Changing a minibinder against ribosomal RNA large subunit methyltransferase J

The target was ribosomal RNA large subunit methyltransferase J from Alphaproteobacteria.

Target sequence: MLSYQHAYHAGGPADVHKHAALAALLTLLTAKERPVSYLESHAGRGCYDLSDGAALKTGEALRGVAMTARAEHPYWKAIDAVRAEAGEASYPGSPKLAEALLRPQDRMTLMELHPVEHMALSHVMGGGRSGGPTVAVHRRNGHEGLRALTPPQPLRGLALIDPSYEVKTEYDETAALALEVWARWPQGVIVVWYPILPEGRHAALIGPVMAVAQEAAMVDEVRFRSPPARGMQGSGLLILNPPFGAQEALADLREMCVRVFAPVYAGAPG

Starting binder: MTREERIEIIKNFLKEKVGFSEEQAEEFVEILKKGLEDFDFEDLIDFIDSKDLTEEQKRALAKFLIRMMFDYGPDLLA

Predicted starting complex, target first:
């Protein structure tokens, strides 16, 4: 249901934050020869056509990726690779972005429960990428699947937990999932995306996780420069066991995004 | 490519592929420029929606705008 509606929001400010951070983190992990495992609990359809009238109608890509300064950054490296394969108006979902940055020795495991989204994902990922990782696509509940498939082989790697948050219980459930996966897989980098909404429901995710993980976790939050009056005001990433250099890498992406995100002083009344 | 050349490319596309008059193409460019300056494209979307464009025309316009913005970024009309 929800990845269809994500086509209206693909390439928006939240995607810029999530995808630029993911690109930076994967680049840190692939700096060493050792193979990595990449897992997604809520993969979605993998690739979007921004020339679709739906994406233009919301304007989010115009305030997101289109306002992002081009740089020698893995985010744009991945976008340009996808544009070369799928068309000049194509934008990668996290599966295609990760595939563009991973290597032949790396493994991807992608879970998507929605049948239409799973079919699209299987089509998009099914041909593989020359010089890219091995990819497995599962039509599976991502909470159950991530528990069953961690720790992975290779043992080193990253899991992205990016649920829809359509229902209020997903914040508590996502906190529990993140902690359970981390307990089973302490070597893994666990990345949880969450929206920053006026109601502040993300506190129900962050509080419990930070209480357990303390210094083993970090949070990276941005506020959108031009958010809607109601709706998503910003984007957050909760990262368990961040790789060395993660804090600097995520801070550094802000230069590329000065027209997308509010200034670092976003705590001031605006 | 200069800002003026980019503006001419946009106006010519609008006239030739979308069917805008010179006046409508000029209005589009001014609204786009304001959207880039203010980080708010509601007026641009409203302007496009106010035109009786076919779905094919809307898709062509979207593809053109995304390509131009990917190529030039936020400085497209700067």
């Amino acid at each position: 249901m929800l990845s269809y509606q994500h086509a209206y929001h693909a390439g928006g400010p939240a995607d810029v934050h999530k995808h630029a951070a993911l690109a930076a983190l994967l680049t840190l992990l692939t700096a060493k020869e050792r193979p990595v495992s990449y897992l997604e609990s809520h993969a979605g359809r993998g690739c979007y056509d921004l020339s679709d009238g739906a994406a233009l109608k919301t304007g989010e890509a115009l305030r997101g990726v289109a306002m992002t300064a081009r740089a020698e950054h893995p985010y744009w490296k991945a976008i340009d690779a996808v544009r070369a394969e799928a068309g000049e108006a194509s934008y990668p979902g996290s599966p295609k972005l990760a595939e563009a940055l991973l290597r032949p020795q790396d493994r991807m495991t992608l879970m998507e429960l929605h049948p239409v989204e799973h079919m699209a994902l299987s089509h998009v990922m099914g041909g593989g990428r020359s010089g890219g990782p091995t990819v497995a696509v599962h039509r599976r509940n991502g909470h159950e699947g991530l528990r069953a498939l961690t720790p992975p082989q290779p043992l080193r790697g990253l899991a992205l937990i990016d649920p829809s948050y359509e229902v209020k219980t997903e914040y508590d459930e996502t906190a529990a999932l993140a902690l359970e996966v981390w307990a089973r897989w302490p070597q893994g980098v666990i990345v949880v995306w969450y929206p920053i909404l006026p109601e502040g429901r993300h506190a129900a995710l962050i509080g419990p996780v930070m209480a357990v993980a303390q210094e083993a976790a970090m949070v990276d939050e941005v506020r959108f420069r031009s958010p809607p009056a109601r709706g998503m005001q910003g984007s957050g990433l909760l990262i368990l066991n961040p790789p060395f250099g993660a804090q600097e890498a995520l801070a550094d992406l802000r230069e590329m995004c000065v027209r997308v995100f509010a200034p670092v002083y976003a705590g001031a009344p605006g | 490519m200069t800002r003026e050349e980019r503006i001419e490319i946009i106006k010519n596309f609008l006239k030739e592929k979308v069917g805008f008059s010179e006046e409508q193409a000029e209005e589009f460019v001014e609204i786009l420029k304001k959207g880039l300056e203010d980080f708010d494209f509601e007026d641009l979307i409203d302007f496009i929606d106010s035109k009786d464009l076919t779905e094919e025309q809307k898709r062509a316009l979207a593809k053109f705008l995304i390509r131009m913005m990917f190529d030039y970024g936020p400085d497209l009309l700067a």

All structures and shifts in binding described here were computed, and none was checked by experiment.

The first mutant, D38E/F39G/I45L, came out far ahead in the prediction. The binder's loop residue F39 had rested against target M67, R225 and R259. Glycine gave up that packing but kept a backbone hydrogen bond to target S226, and the binder's F41 now reached M67. In helix 3, L45 lay against target L56 where isoleucine had met K57, while position 38 still only grazed S226. A more flexible loop may have let the hydrophobic side chains settle better, though no change was tested alone. This became the running best.

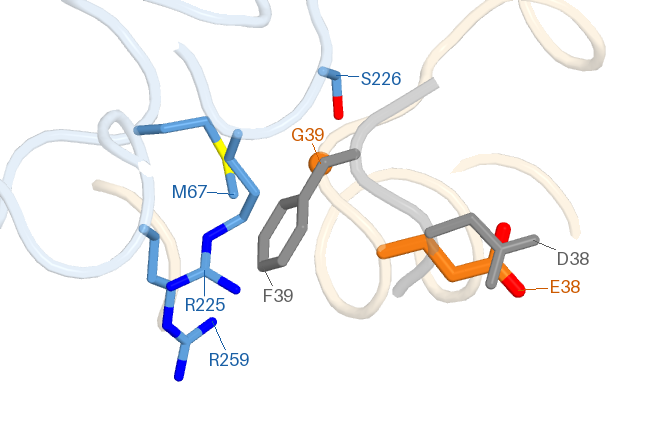
F39G and D38E near target M67, R225, S226 and R259, with old side chains in gray, new ones in orange and target residues in blue. Each close-up shows one of several predicted models, with close polar atoms joined by dashes; some don't hold up in repeat predictions, and the text doesn't count them.

L36V/A62V/G73I was predicted to be strongly deleterious. It could not be placed reliably on the target and was dropped. The binder's A62, in helix 4, had sat against target S51 and L56, while its L36 and G73 made only glancing contact. Branched side chains in place of alanine and glycine may have needed more room than there was.

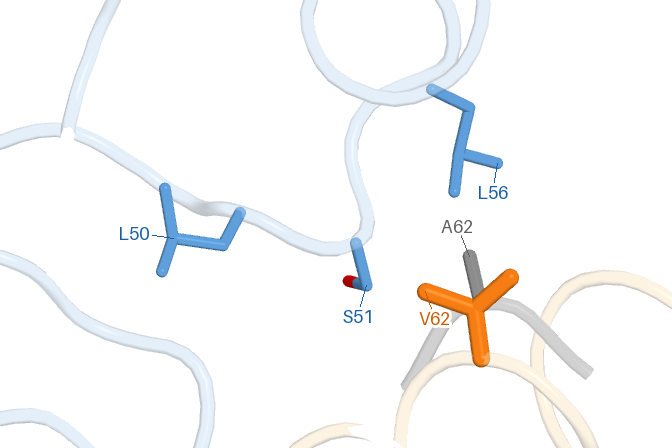
A62V beside target L50, S51 and L56.

A62H/F70S/D75Q also fell far behind in the prediction, with no trustworthy binding mode. Besides enlarging A62, it removed the binder's F70 ring from among target L50, V65, W76 and R83, and took away the charge that paired binder D75 with target R259. Small, polar serine is a poor substitute for an aromatic ring in such a nonpolar site, but any of these changes could have contributed.

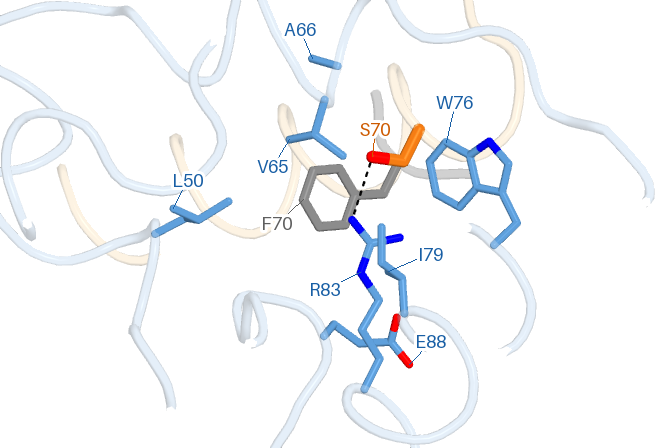
F70S among target L50, V65, A66, W76, R83 and E88.

With K58Y/M69W/F70D, the modelled interaction got much weaker, and the binder's placement was again uncertain. Its K58 had only brushed target L56, whereas its M69 had nestled against target L62 and A66. Tryptophan may have been too large there, and aspartate at 70 put a charge where a hydrophobic ring had been. The running best stood.

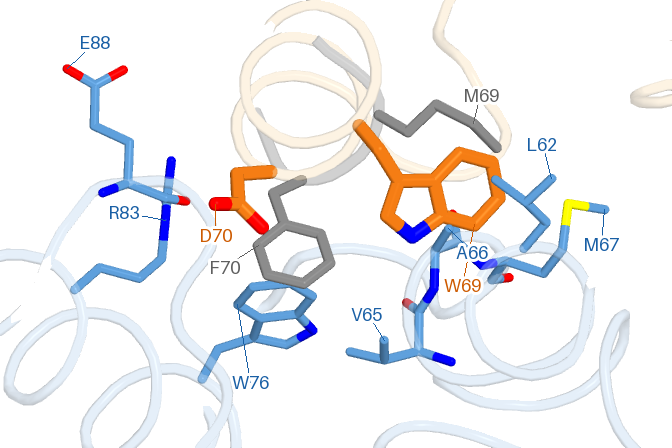
F70D and M69W, laid onto the earlier design's pose, with target L62, V65, A66, W76 and R83.

K58Y/R67V was predicted to be beneficial. In helix 4, the binder's Y58 lay against target G53 and L56 and hydrogen-bonded to the backbone of K57, engaging a surface that lysine had hardly used. V67 gave up arginine's salt bridge with target E88, but still packed against that residue and also reached A89. The added packing apparently outweighed the lost charge pair. Both changes joined the running best, which suggested that tyrosine had not been the problem in the preceding mutant.

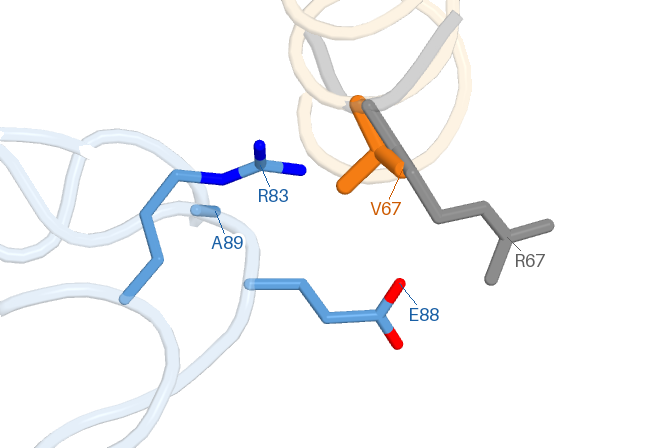
R67V next to target R83, E88 and A89.

E27K/M69F was far inferior by the score and was set aside. Binder position 27, in helix 2, had no lasting contact with the target before or after. F69 met target L62 and A66 just as methionine had, but the binder shifted, and its F41, L65 and V67 lost contact with target R63, L62 and A89, respectively. As with tryptophan, a rigid ring may have fitted poorly where methionine could bend, although the charge reversal at 27 could not be ruled out.

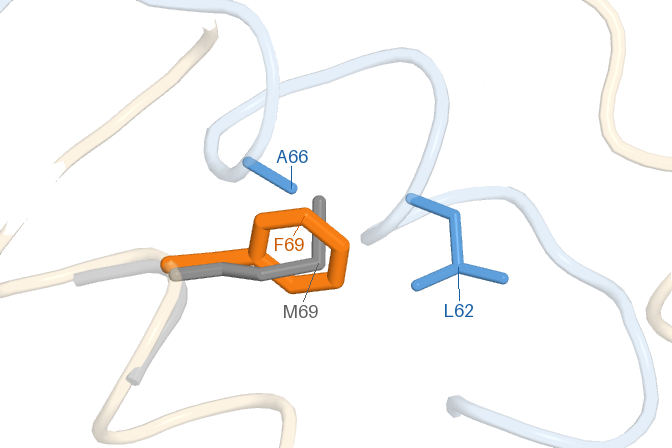
M69F against target L62 and A66.

Y58E/I66V/V67M made the modelled interaction much weaker. Glutamate at 58 lost the tyrosine's packing and hydrogen bond, and merely skimmed target L56. The binder's V66 still met target L50 and A89 with a smaller side chain, but its M67 no longer reached A89, and its L65 came away from target L62. New polar contacts, including a salt bridge from binder R59 to target D49, apparently could not make up for the thinner packing.

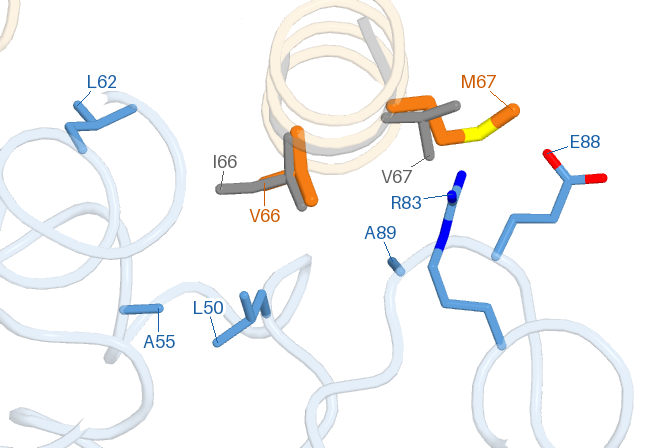
I66V and V67M with target L50, L62, E88 and A89.

D40E/P74G came out behind in the prediction. In the binder's loops, E40 gained a salt bridge with target R63, and G74 added a backbone hydrogen bond to target A66 while keeping the one to R259. However, the proline ring's packing against target M67 and R259 disappeared, as did binder L65's contact with target L62. Proline's nonpolar surface and stiffness may have been worth more than the new polar bonds. Neither change was kept.

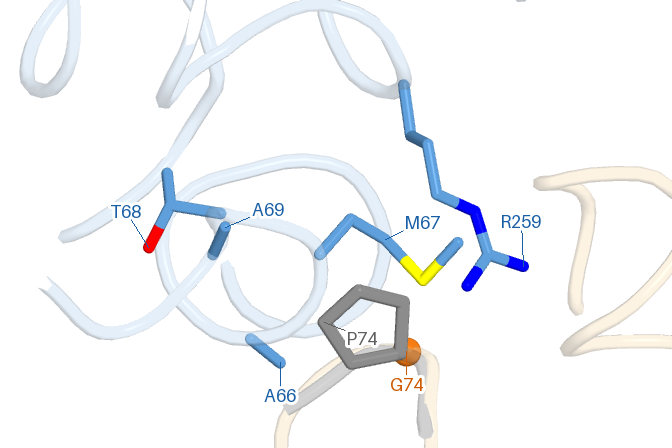
P74G near target A66, M67 and R259.

For G39S/F41M/G73F, the predicted effect was strongly deleterious, and no dependable complex emerged. The binder's F41, in helix 3, had spanned target L62, R63 and M67, a patch that methionine might cover less well. The mutant also replaced loop glycines, G39 by target S226 and G73 by target A66 and T68, which may have strained the backbone or crowded the interface.

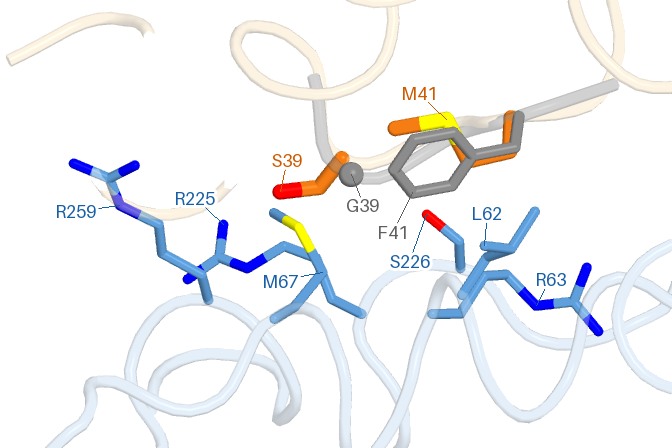
G39S and F41M, laid onto the earlier design's pose, with target L62, R63, M67 and S226.

The modelled interaction got stronger with V18L/L36I/D46S. In helix 2, the binder's I36 packed against target M67, which leucine had only grazed. Positions 18 and 46 made no steady target contact, so any effect of theirs was probably indirect. Elsewhere, binder F70 gained contact with target A66, while binder M69 lost target L62 and binder D71 drew near the like-charged target E88. Better hydrophobic packing was a plausible source of the net gain, and all three changes entered the running best.

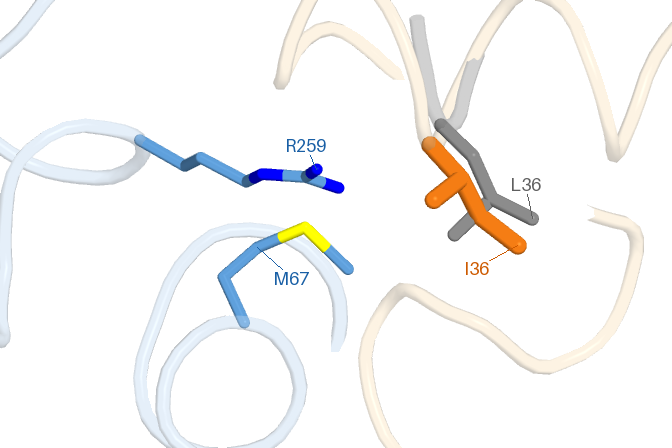
L36I beside target M67 and R259.

I36W/I48W ranked far behind that design in the prediction. The larger rings found no new partners: binder W36 still lay on target M67, and binder W48 hardly reached target L56. Some packing appeared elsewhere, but the binder's L45, L65 and V67 lost target L56, L62 and A89, respectively. The extra bulk seemed to disturb the existing fit.

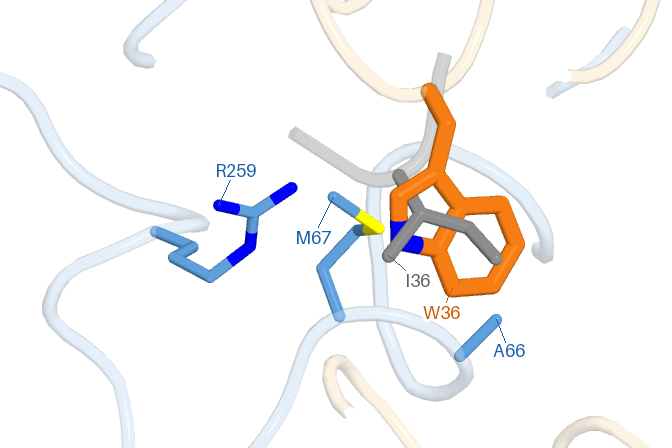
I36W near target A66, M67 and R259.

F41Y/K63T/D71F was much inferior by the score, and its position on the target could not be established. It added a hydroxyl to the binder's ring at target L62, R63 and M67, and shortened the lysine that had leaned on target S51. Replacing binder D71 removed the repulsion from target E88, but also the salt bridge to target R83. Which change mattered most remained unclear.

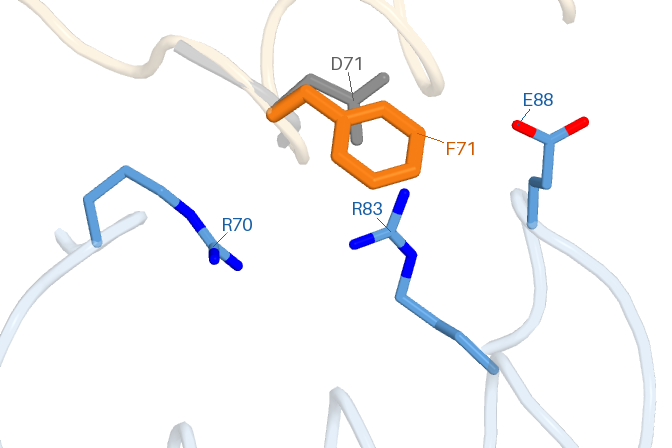
D71F, laid onto the earlier design's pose, with target R70, R83 and E88.

E42Q/L45S/L65G was predicted to be highly deleterious. The binder's L45 had covered target L56, T58 and G59, whereas serine only brushed L56 and K57. Glycine at 65 lost the contact with target L62 and may also have loosened helix 4. Position 42 had no stable target contact in either form, so the missing leucines were the likelier cause.

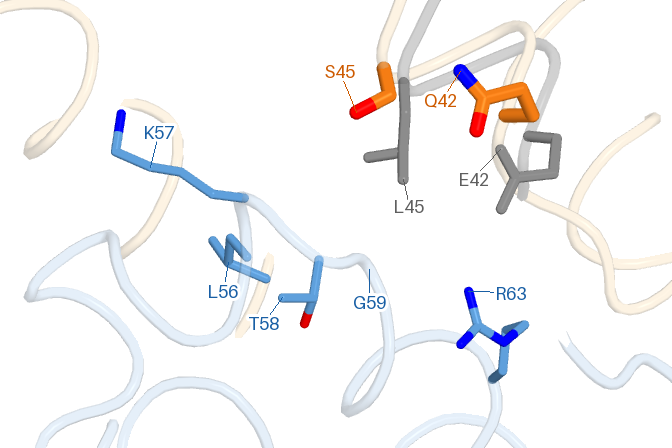
L45S and E42Q near target L56, K57, T58, G59 and R63.

R59Q/F70D/Y72W left the modelled interaction far weaker. The binder's Q59 lost arginine's salt bridge to target D52, and W72 lost tyrosine's slight touch on target R70. Binder D70 paired with target R83, but its neighbor D71 no longer did, and the ring's packing against target L50, V65, A66 and W76 was gone. Every mutant that put a polar residue at 70 fared much worse, consistent with a need for a hydrophobic anchor, though each also carried other changes.

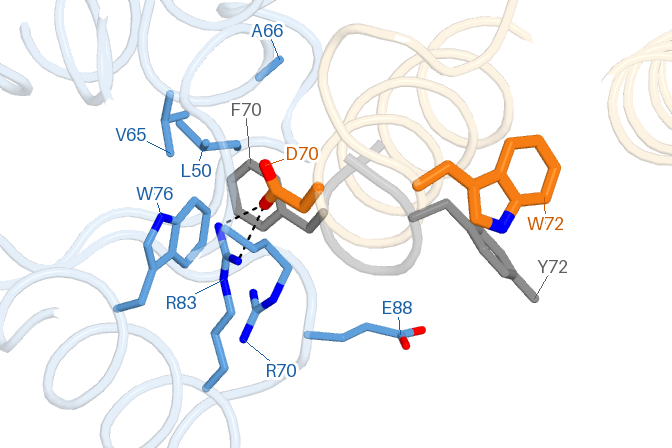
F70D and Y72W among target L50, V65, R70, W76 and R83.

The best design overall carried V18L/L36I/D38E/F39G/I45L/D46S/K58Y/R67V. It was predicted to bind far better than the starting binder, with a confidently modelled interface.

Final binder: MTREERIEIIKNFLKEKLGFSEEQAEEFVEILKKGIEEGDFEDLLSFIDSKDLTEEQYRALAKFLIVMMFDYGPDLLA

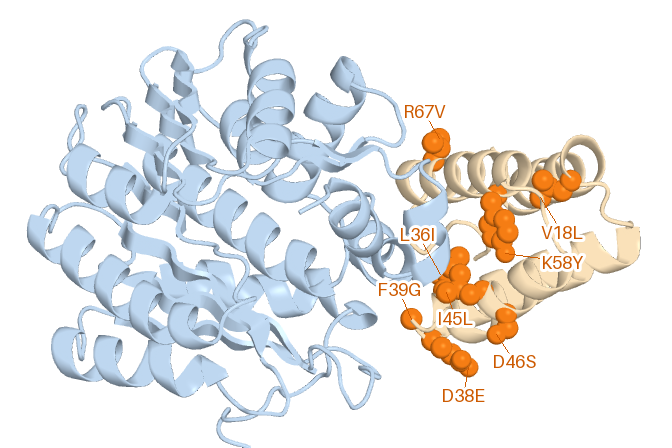
The whole final complex, with the target in pale blue, the binder in pale orange and side chains that differ from the start as orange spheres.

For this target, the predictions favor closely fitted hydrophobic side chains, especially along binder helix 4. There, F70 filled the site around target L50, V65 and W76, I66 and V67 met target A89, and L65 and flexible M69 covered target L62 and A66. Target L56 was served by binder L45, aromatic Y58 and small A62, and target M67 by binder I36, F41 and P74, with glycine favored in the loop at 39. Charges suited binder R59 and D71, opposite target D52 and R83.

The predictions argue against polar residues at binder positions 45 and 70, larger side chains at 62 and 73, bulky rings at 36 and 69, and trading packing for new polar bonds. Because changes always came in groups, each single-position preference remains an inference.